Side-chain swaps in a minibinder against a Surface-adhesin protein E-like domain-containing protein

The target is a Surface-adhesin protein E-like domain-containing protein from Cyanobacteriota.

Target sequence, possibly one domain of the protein: MKRLIKLTIFTALLSYAPGAIAQEWTEVTVNAVGDRFLVDQASIQPQANSVRYWEYRDFRQPNNAFVEEEIDEPVYGVMLYQSVDCTANVARLRQMVVHGRDRQELRRLNYGNNGSLAQPADGSSASAVLRYVCTQEENSTTNEPQG

Starting binder sequence: MTPKENREVAKEVLKEMKDFAEEVHELGEGFDEEILEEIVAKFAKKIAKKLSKQQLYYVLGLLEFDLSGPFSSVIRKVVTDVLLEK

Predicted starting complex, target first:
């Protein structure tokens, strides 16, 4: 009977709070000041002309810079629902979830089709995330047989 | 300063940097891009040096959201470099 170790295999993945959201966060890049840019692998969904996904920005220090003026609590991260046109390299922000300490949800903002458009500059962390997401879907689309 | 006050300063500073970058872009049509980038970088650096570390960190956060407009990558690099020196 070769049942040597039961407990040690995947304990590293249990550091996230259970019962919040079951996610598969992959760190895509870290900017020069230590902010982490992650993508939820399970959320990547191709659409007809775009790819939808959840992105997370995990701030090294509290950063309230881009949340609306109504939040006085320190912001430790933002979860972004985006759609990207991988041909045009343009992303639309469709929803933002603002997190405080320990990923406590402070605010949820739903922009839908009125969300801001961005074309990330080369070399930016946002462009690295866009490239990552677009590469994943190109491979998936190419592998499906026609008719 | 409060998070709100730092955010308002960061928004005003970023607007000032982007407005200058747009002016350089408009007036510099036909010039060597590297020269225009240096002009924008020097202006952004002068302004960034006047900010606190926390205010600069907020400016970088805004830039990571709003990457549109001419020379935004140059501004981002300058803000990052000044922030790391503080």
């Amino acid at each position: 009977m070769k049942r040597l170790i039961k407990l040690t295999i995947f304990t590293a993945l249990l550091s996230y709070a259970p019962g919040a959201i079951a996610q598969e966060w992959t760190e895509v890049t870290v900017n020069a000041v230590g902010d982490r840019f992650l993508v939820d692998q399970a959320s990547i969904q191709p659409q007809a002309n775009s790819v939808r996904y959840w992105e997370y920005r995990d701030f090294r220090q509290p950063n309230n810079a881009f949340v609306e003026e109504e939040i006085d609590e320190p912001v430790y991260g933002v979860m972004l629902y985006q759609s990207v046109d991988c041909t045009a390299n343009v992303a639309r922000l469709r929803q933002m979830v603002v997190h405080g300490r320990d990923r406590q949800e402070l605010r949820r903002l739903n922009y839908g089709n009125n969300g801001s458009l961005a074309q990330p500059a080369d070399g930016s962390s946002a462009s690295a995330v866009l490239r990552y997401v677009c590469t994943q879907e190109e491979n998936s689309t190419t592998n499906e047989p026609q008719g | 300063m409060t998070p709100k006050e730092n955010r308002e300063v960061a928004k005003e500073v970023l607007k000032e940097m982007k407005d200058f970058a747009e002016e350089v872009h408009e007036l510099g049509e036909g010039f060597d891009e590297e020269i225009l980038e240096e002009i924008v970088a020097k202006f952004a650096k002068k302004i960034a040096k006047k900010l606190s570390k926390q205010q600069l960190y907020y400016v970088l956060g805004l830039l990571e959201f709003d990457l549109s407009g001419p020379f935004s990558s140059v501004i981002r690099k300058v803000v990052t470099d000044v922030l790391l020196e503080k």

Every structure and every effect on binding here is computed, a model's judgment of the interface rather than a measurement.

1. The first swap is Y57I. In binder helix 3, Tyr57 touches target Val33, Asp35, Gln61 and Asn63, with hydrogen bonds that include one to Asp35. With this swap, the binder is predicted to bind worse, so the starting design remains the incumbent, the best so far. The variant has no reliable pose; branched, nonpolar isoleucine may suit this partly polar site poorly.

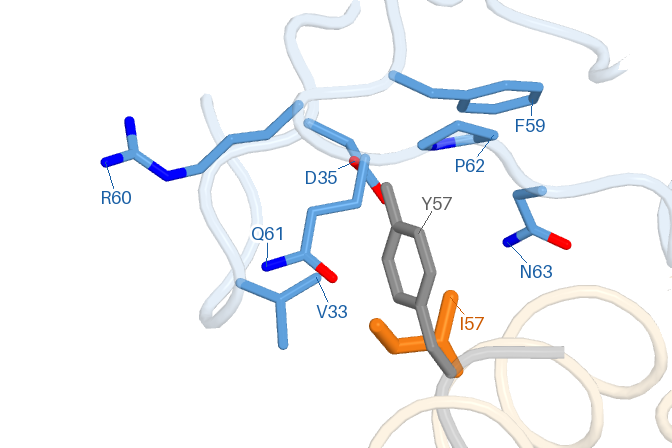
Y57I, with the old side chain gray, the new one orange, and target residues including Val33, Asp35 and Gln61 blue. Each close-up shows one of several predicted models, with close polar atoms joined by dashes; the discussion ignores those that don't recur across predictions.

2. R7K comes with Y57K. Binder Arg7, in helix 1, rests on target Ala65, while Tyr57 bonds to target Asp35. Predicted binding drops sharply. The model cannot place the variant with confidence, so contacts offer no explanation, though replacing a ring with a charged chain is the more drastic change.

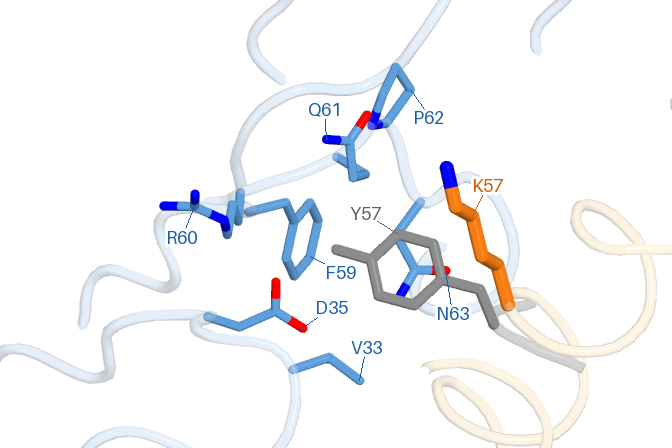
Y57K beside target Val33, Asp35 and Asn63.

3. P3M comes with R76Y. Binder Pro3, in helix 1, touches target Asn64; Arg76, in helix 4, meets target Ser124 and hydrogen-bonds to Ser125. With both installed, the design is predicted to be a far superior binder and becomes the incumbent. Met3 reaches target Asp72 and Pro74, Tyr76 lies against target Gly123 and Ser124, and binder Glu64 gains a bond to the target's Ala126 backbone. A flat ring may fit well over the glycine-containing loop, but neither swap can be credited alone.

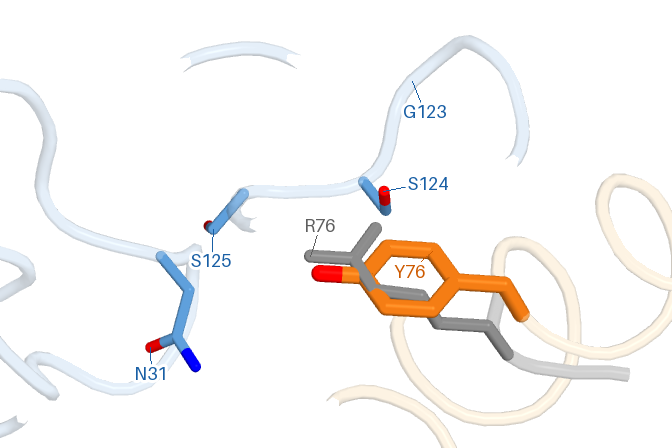
R76Y beside target Gly123, Ser124 and Ser125.

4. Y57R and L60I change two helix 3 residues that both touch target Val33. Predicted affinity goes down steeply. Arg57 keeps contact with target Gln61 but loses Val33 and Asp35, and Ile60 only grazes target Asn31 and Val33. Looser packing there may contribute.

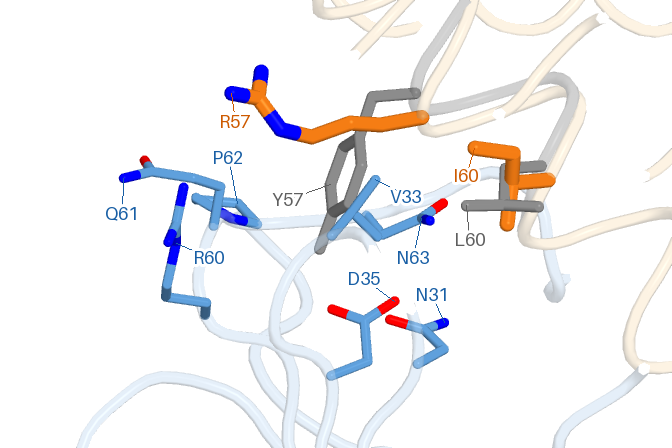
Y57R and L60I near target Val33, Asp35 and Gln61.

5. L67A shortens a residue that touches target Ala121 from the loop between binder helices 3 and 4. Modelled binding improves, and the swap joins the incumbent. Ala67 meets both Pro120 and Ala121 of the target, suggesting that a small side chain lets the two loops settle together.

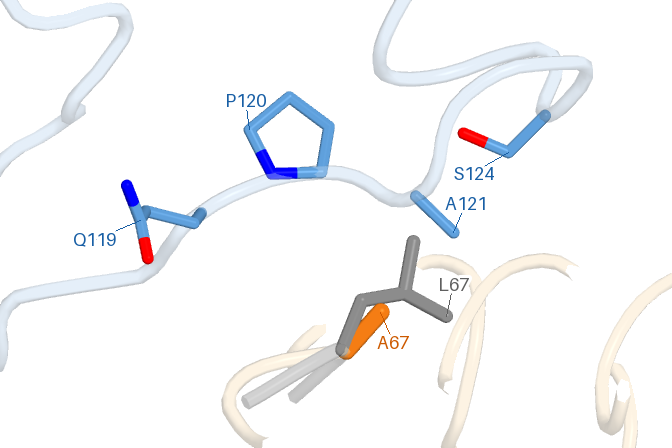
L67A beside target Gln119, Pro120 and Ala121.

6. This round pairs A67S with L84E. Binder Ala67 sits against target Pro120 and Ala121, and Leu84, in helix 4, against target Ala32. The variant is expected to bind about equally well, and the incumbent stays. Ser67 hydrogen-bonds to the target's Ala121 backbone, and Glu84 still touches target Ala32. New polar contacts may balance the lost proline packing.

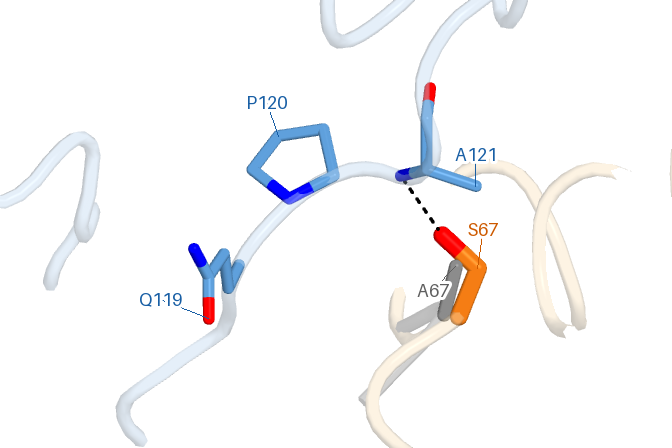
A67S beside target Gln119, Pro120 and Ala121.

7. L62Y and E64D both fall in helix 3. Binder Leu62 touches target Ala65 and Phe66; Glu64 lies against target Phe37 and bonds to the backbone of Ser125 and Ala126. Computed binding drops a long way. Asp64 keeps those bonds and adds one to target Asn31, while Tyr62 loses target Phe66. The shorter acid or the larger ring may strain the fit, but the contacts hardly explain so large a loss.

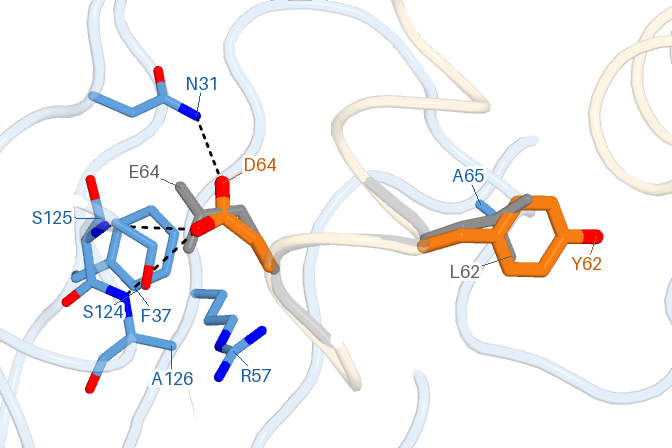
E64D and L62Y near target Phe37, Ala65 and Ser125.

8. K11I comes with Y58N. Binder Lys11, in helix 1, brushes target Ala65, and Tyr58, in helix 3, covers target Asn63 and Ala65. The result is predicted to be a roughly equivalent binder and is not kept. Ile11 makes no lasting contact, while Asn58 still reaches target Ala65, so the ring at 58 appears dispensable.

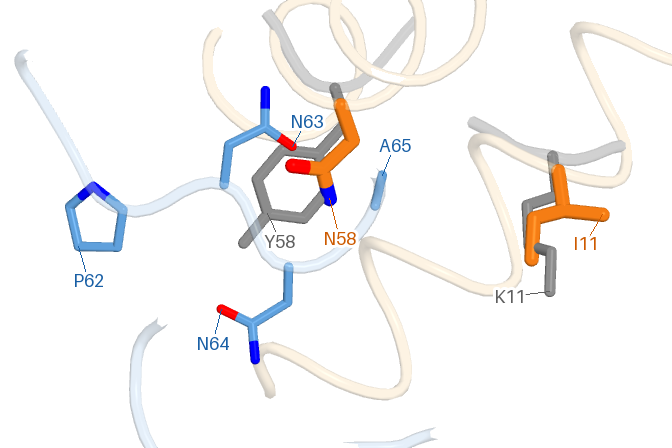
Y58N and K11I near target Asn63, Asn64 and Ala65.

9. Y57A is paired with L83F. Binder Tyr57 bonds to target Asp35 and Gln61, and Leu83, in helix 4, touches target Val33. Predicted affinity stays about the same, leaving the incumbent in place. Ala57 retains only target Val33, while Phe83 spans target Ala32 and Val33. That packing, along with new helix 1 contacts to target Asn64, may offset the missing tyrosine.

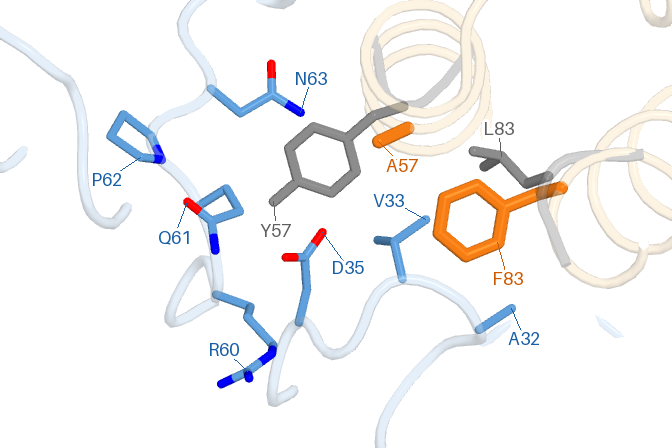
Y57A and L83F near target Ala32, Val33 and Asp35.

10. Y57D comes with D66L. Binder Tyr57 bonds to target Asp35, and Asp66, in the binder's loop, touches target Ala118. Predicted binding suffers badly, and no dependable pose emerges. An acid at 57 could repel target Asp35, although the loop swap may also cost something.

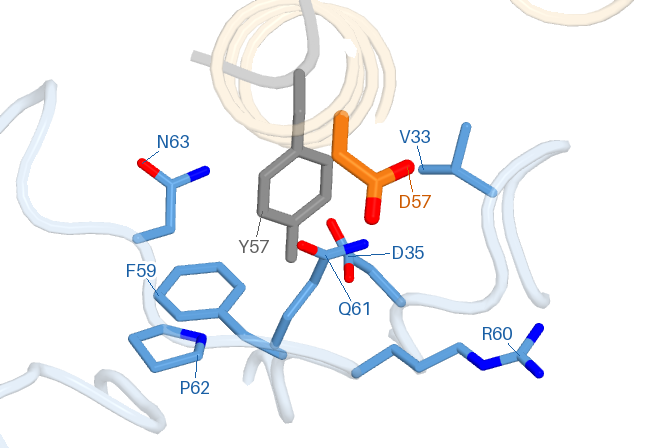
Y57D, laid onto the earlier design's pose, near target Val33, Asp35 and Gln61.

11. Y57H and A67L alter the binder's tyrosine beside target Asp35 and its alanine against target Pro120 and Ala121. If both are made, the binder is expected to bind worse. His57 keeps the bond to target Asp35 but loses Val33, and Leu67 only skims the target loop. This fits round 5, where the smaller residue at 67 is preferred, though histidine may share the blame.

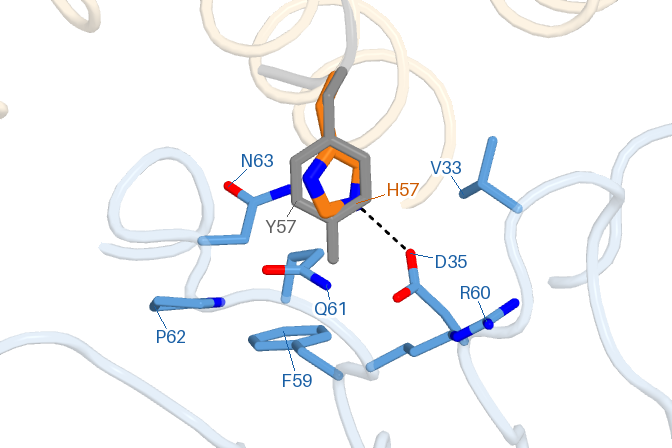
Y57H beside target Asp35, Gln61 and Asn63.

12. E64W comes with Y76S. Binder Glu64 bonds to the backbone of target Ser125 and Ala126, and Tyr76 covers target Gly123 and Ser124. Modelled binding falls heavily, with no trustworthy pose. Tryptophan probably cannot reproduce the acid's hydrogen bonds, and serine offers little surface in place of a ring.

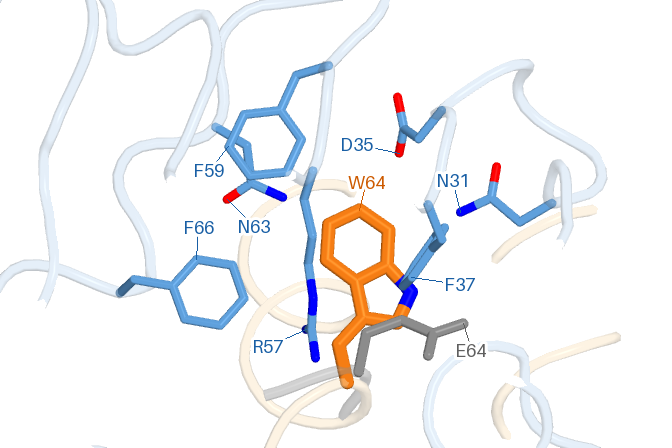
E64W among target Asn31, Phe37 and Arg57.

13. S73N and Y76Q both lie in helix 4, where Ser73 touches target Asp122 and Tyr76 meets target Gly123 and Ser124. With these installed, the design is predicted to be a far inferior binder. Both new side chains make only glancing contact with that target loop, which suggests that close packing along it matters.

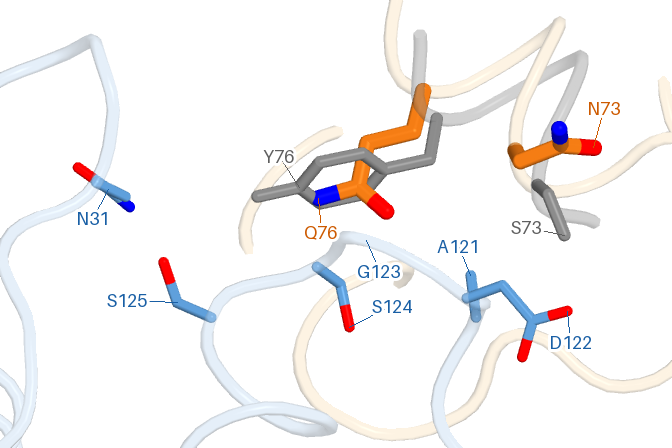
Y76Q and S73N along target Asp122, Gly123 and Ser124.

14. M3L is paired with Y57F. Binder Met3 touches target Pro74, and Tyr57 hydrogen-bonds to target Asp35 and the Gln61 backbone. Predicted affinity goes down. Leu3 holds the same contact, and Phe57 still meets target Val33 and Gln61 but lacks both bonds. The missing hydroxyl is a plausible cause, since a ring here would cover polar groups without pairing with them.

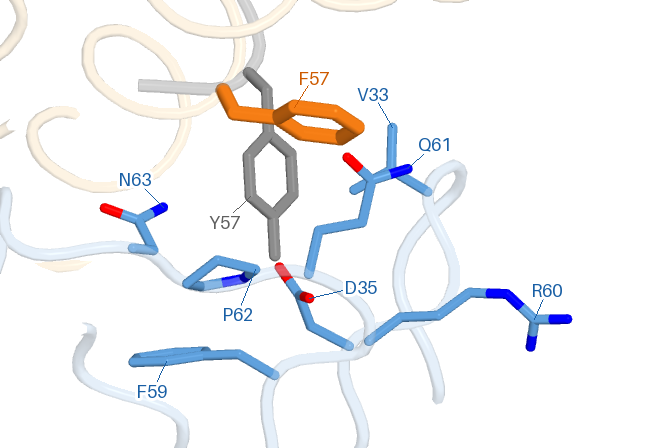
Y57F beside target Val33, Asp35 and Gln61.

15. F65E comes with S68Q. Binder Phe65, in helix 3, nestles among target Phe66, Leu80, Leu93 and Met96; Ser68, in the binder's loop, bonds to the target's Gln119 backbone. Computed binding suffers severely, and the model finds no convincing pose. Pushing a charge into that hydrophobic patch is the likeliest cause, though it is not tested alone.

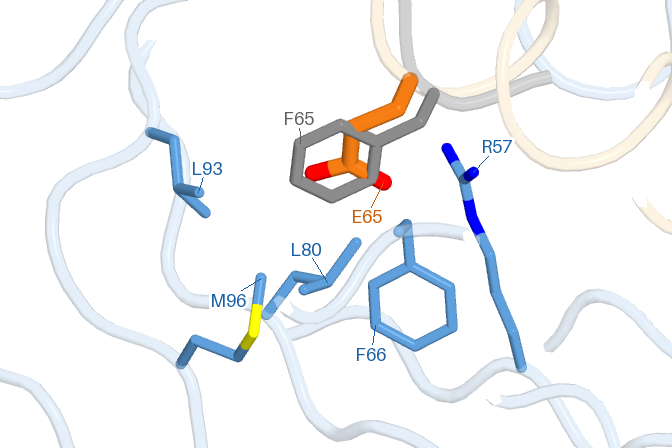
F65E, laid onto the earlier design's pose, among target Phe66, Leu80, Leu93 and Met96.

16. L60V and L83Y replace two binder leucines that touch target Val33. With both made, the binder is predicted to bind better and becomes the incumbent. Both new residues keep that contact, and Tyr83 adds a hydrogen bond to target Arg60. Binder Gln54 and Glu64 also gain bonds, to target Gln61 and Asn31 respectively. The pair probably helps by adding polar contacts while preserving the packing on valine.

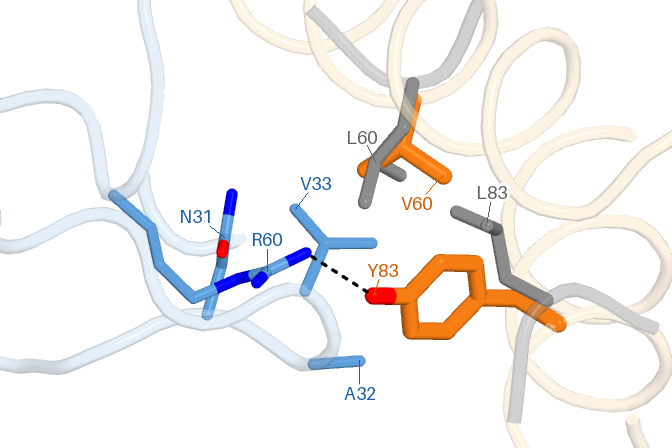
L83Y and L60V near target Ala32, Val33 and Arg60.

17. E64Y is tried alone. Binder Glu64 now bonds to target Asn31 as well as the Ser125 and Ala126 backbone. Predicted binding drops sharply, leaving no reliable pose. Backbone amides near the start of a helix often welcome a carboxylate, and a bulky neutral ring is probably a poor substitute.

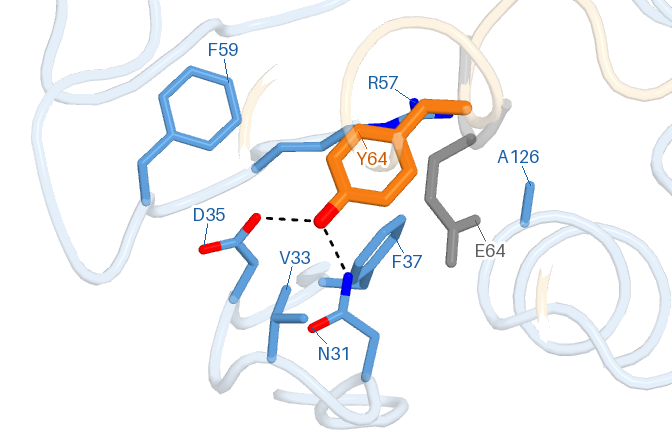
E64Y among target Asn31, Phe37 and Ala126.

18. Y57N comes with L84F. Binder Tyr57 spans target Val33, Asp35, Gln61 and Asn63, while Leu84 now just brushes target Ala32. The variant is modelled as an inferior binder. Asn57 keeps only target Val33, and Phe84 finds no steady partner. Unlike in round 9, the added ring seems to offer nothing in return for the tyrosine.

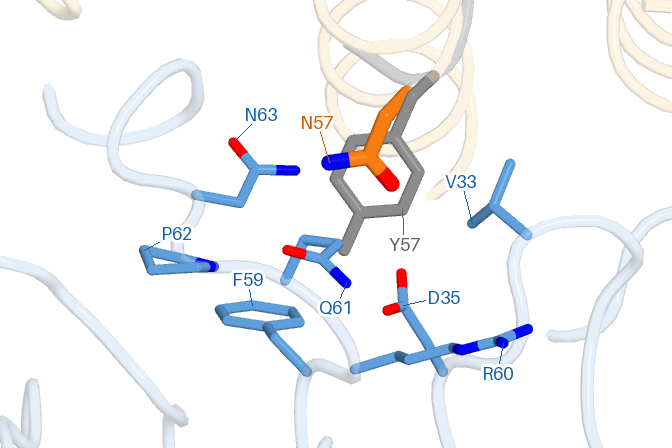
Y57N beside target Val33, Asp35 and Gln61.

19. R7N changes the helix 1 arginine that lies against target Asn64 and Ala65. Predicted affinity is about unchanged, and the incumbent stands. Asn7 retains target Ala65 while binder Met3 picks up target Pro62 and Asn64, so this edge of the interface seems able to adjust.

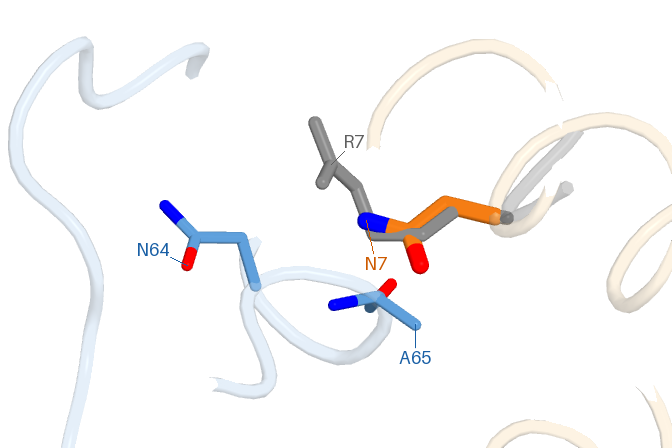
R7N beside target Asn64 and Ala65.

The best design overall carries P3M, L60V, L67A, R76Y and L83Y. It is predicted to bind far better than the start, with a confidently modelled interface.

Final binder sequence: MTMKENREVAKEVLKEMKDFAEEVHELGEGFDEEILEEIVAKFAKKIAKKLSKQQLYYVVGLLEFDASGPFSSVIYKVVTDVYLEK

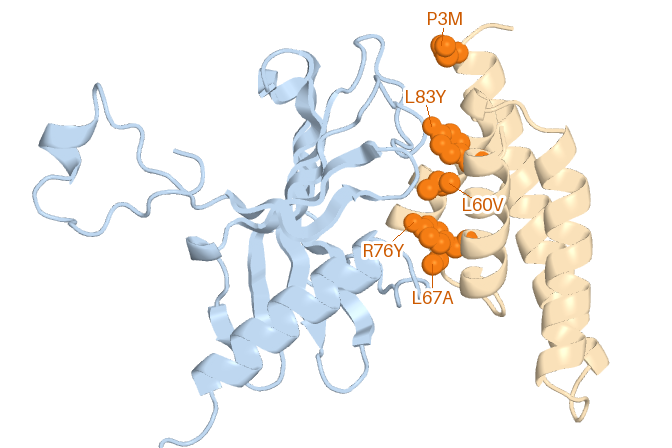
The final complex, with the target pale blue, the binder pale orange and side chains that differ from the start as orange spheres.

The predictions favor an interface carried by binder helices 3 and 4 and the loop between them. Position 64 wants glutamate, reaching the backbone of target Ser125 and Ala126, and position 65 appears to want a hydrophobic group such as phenylalanine against target Phe66, Leu80, Leu93 and Met96. Tyrosine is the safest choice at 57, where it both packs and bonds to target Asp35, although alanine holds level when paired with L83F.

The predictions also favor a small residue at binder position 67. On the evidence of paired swaps, they favor tyrosine at 76 over target Gly123 and Ser124, and valine at 60 with tyrosine at 83 around target Val33. Binder positions 7, 11 and 58 look more tolerant. The changes to avoid are charge at 57 or 65, large rings at 64, leucine at 67, and smaller polar residues in place of the ring at 76.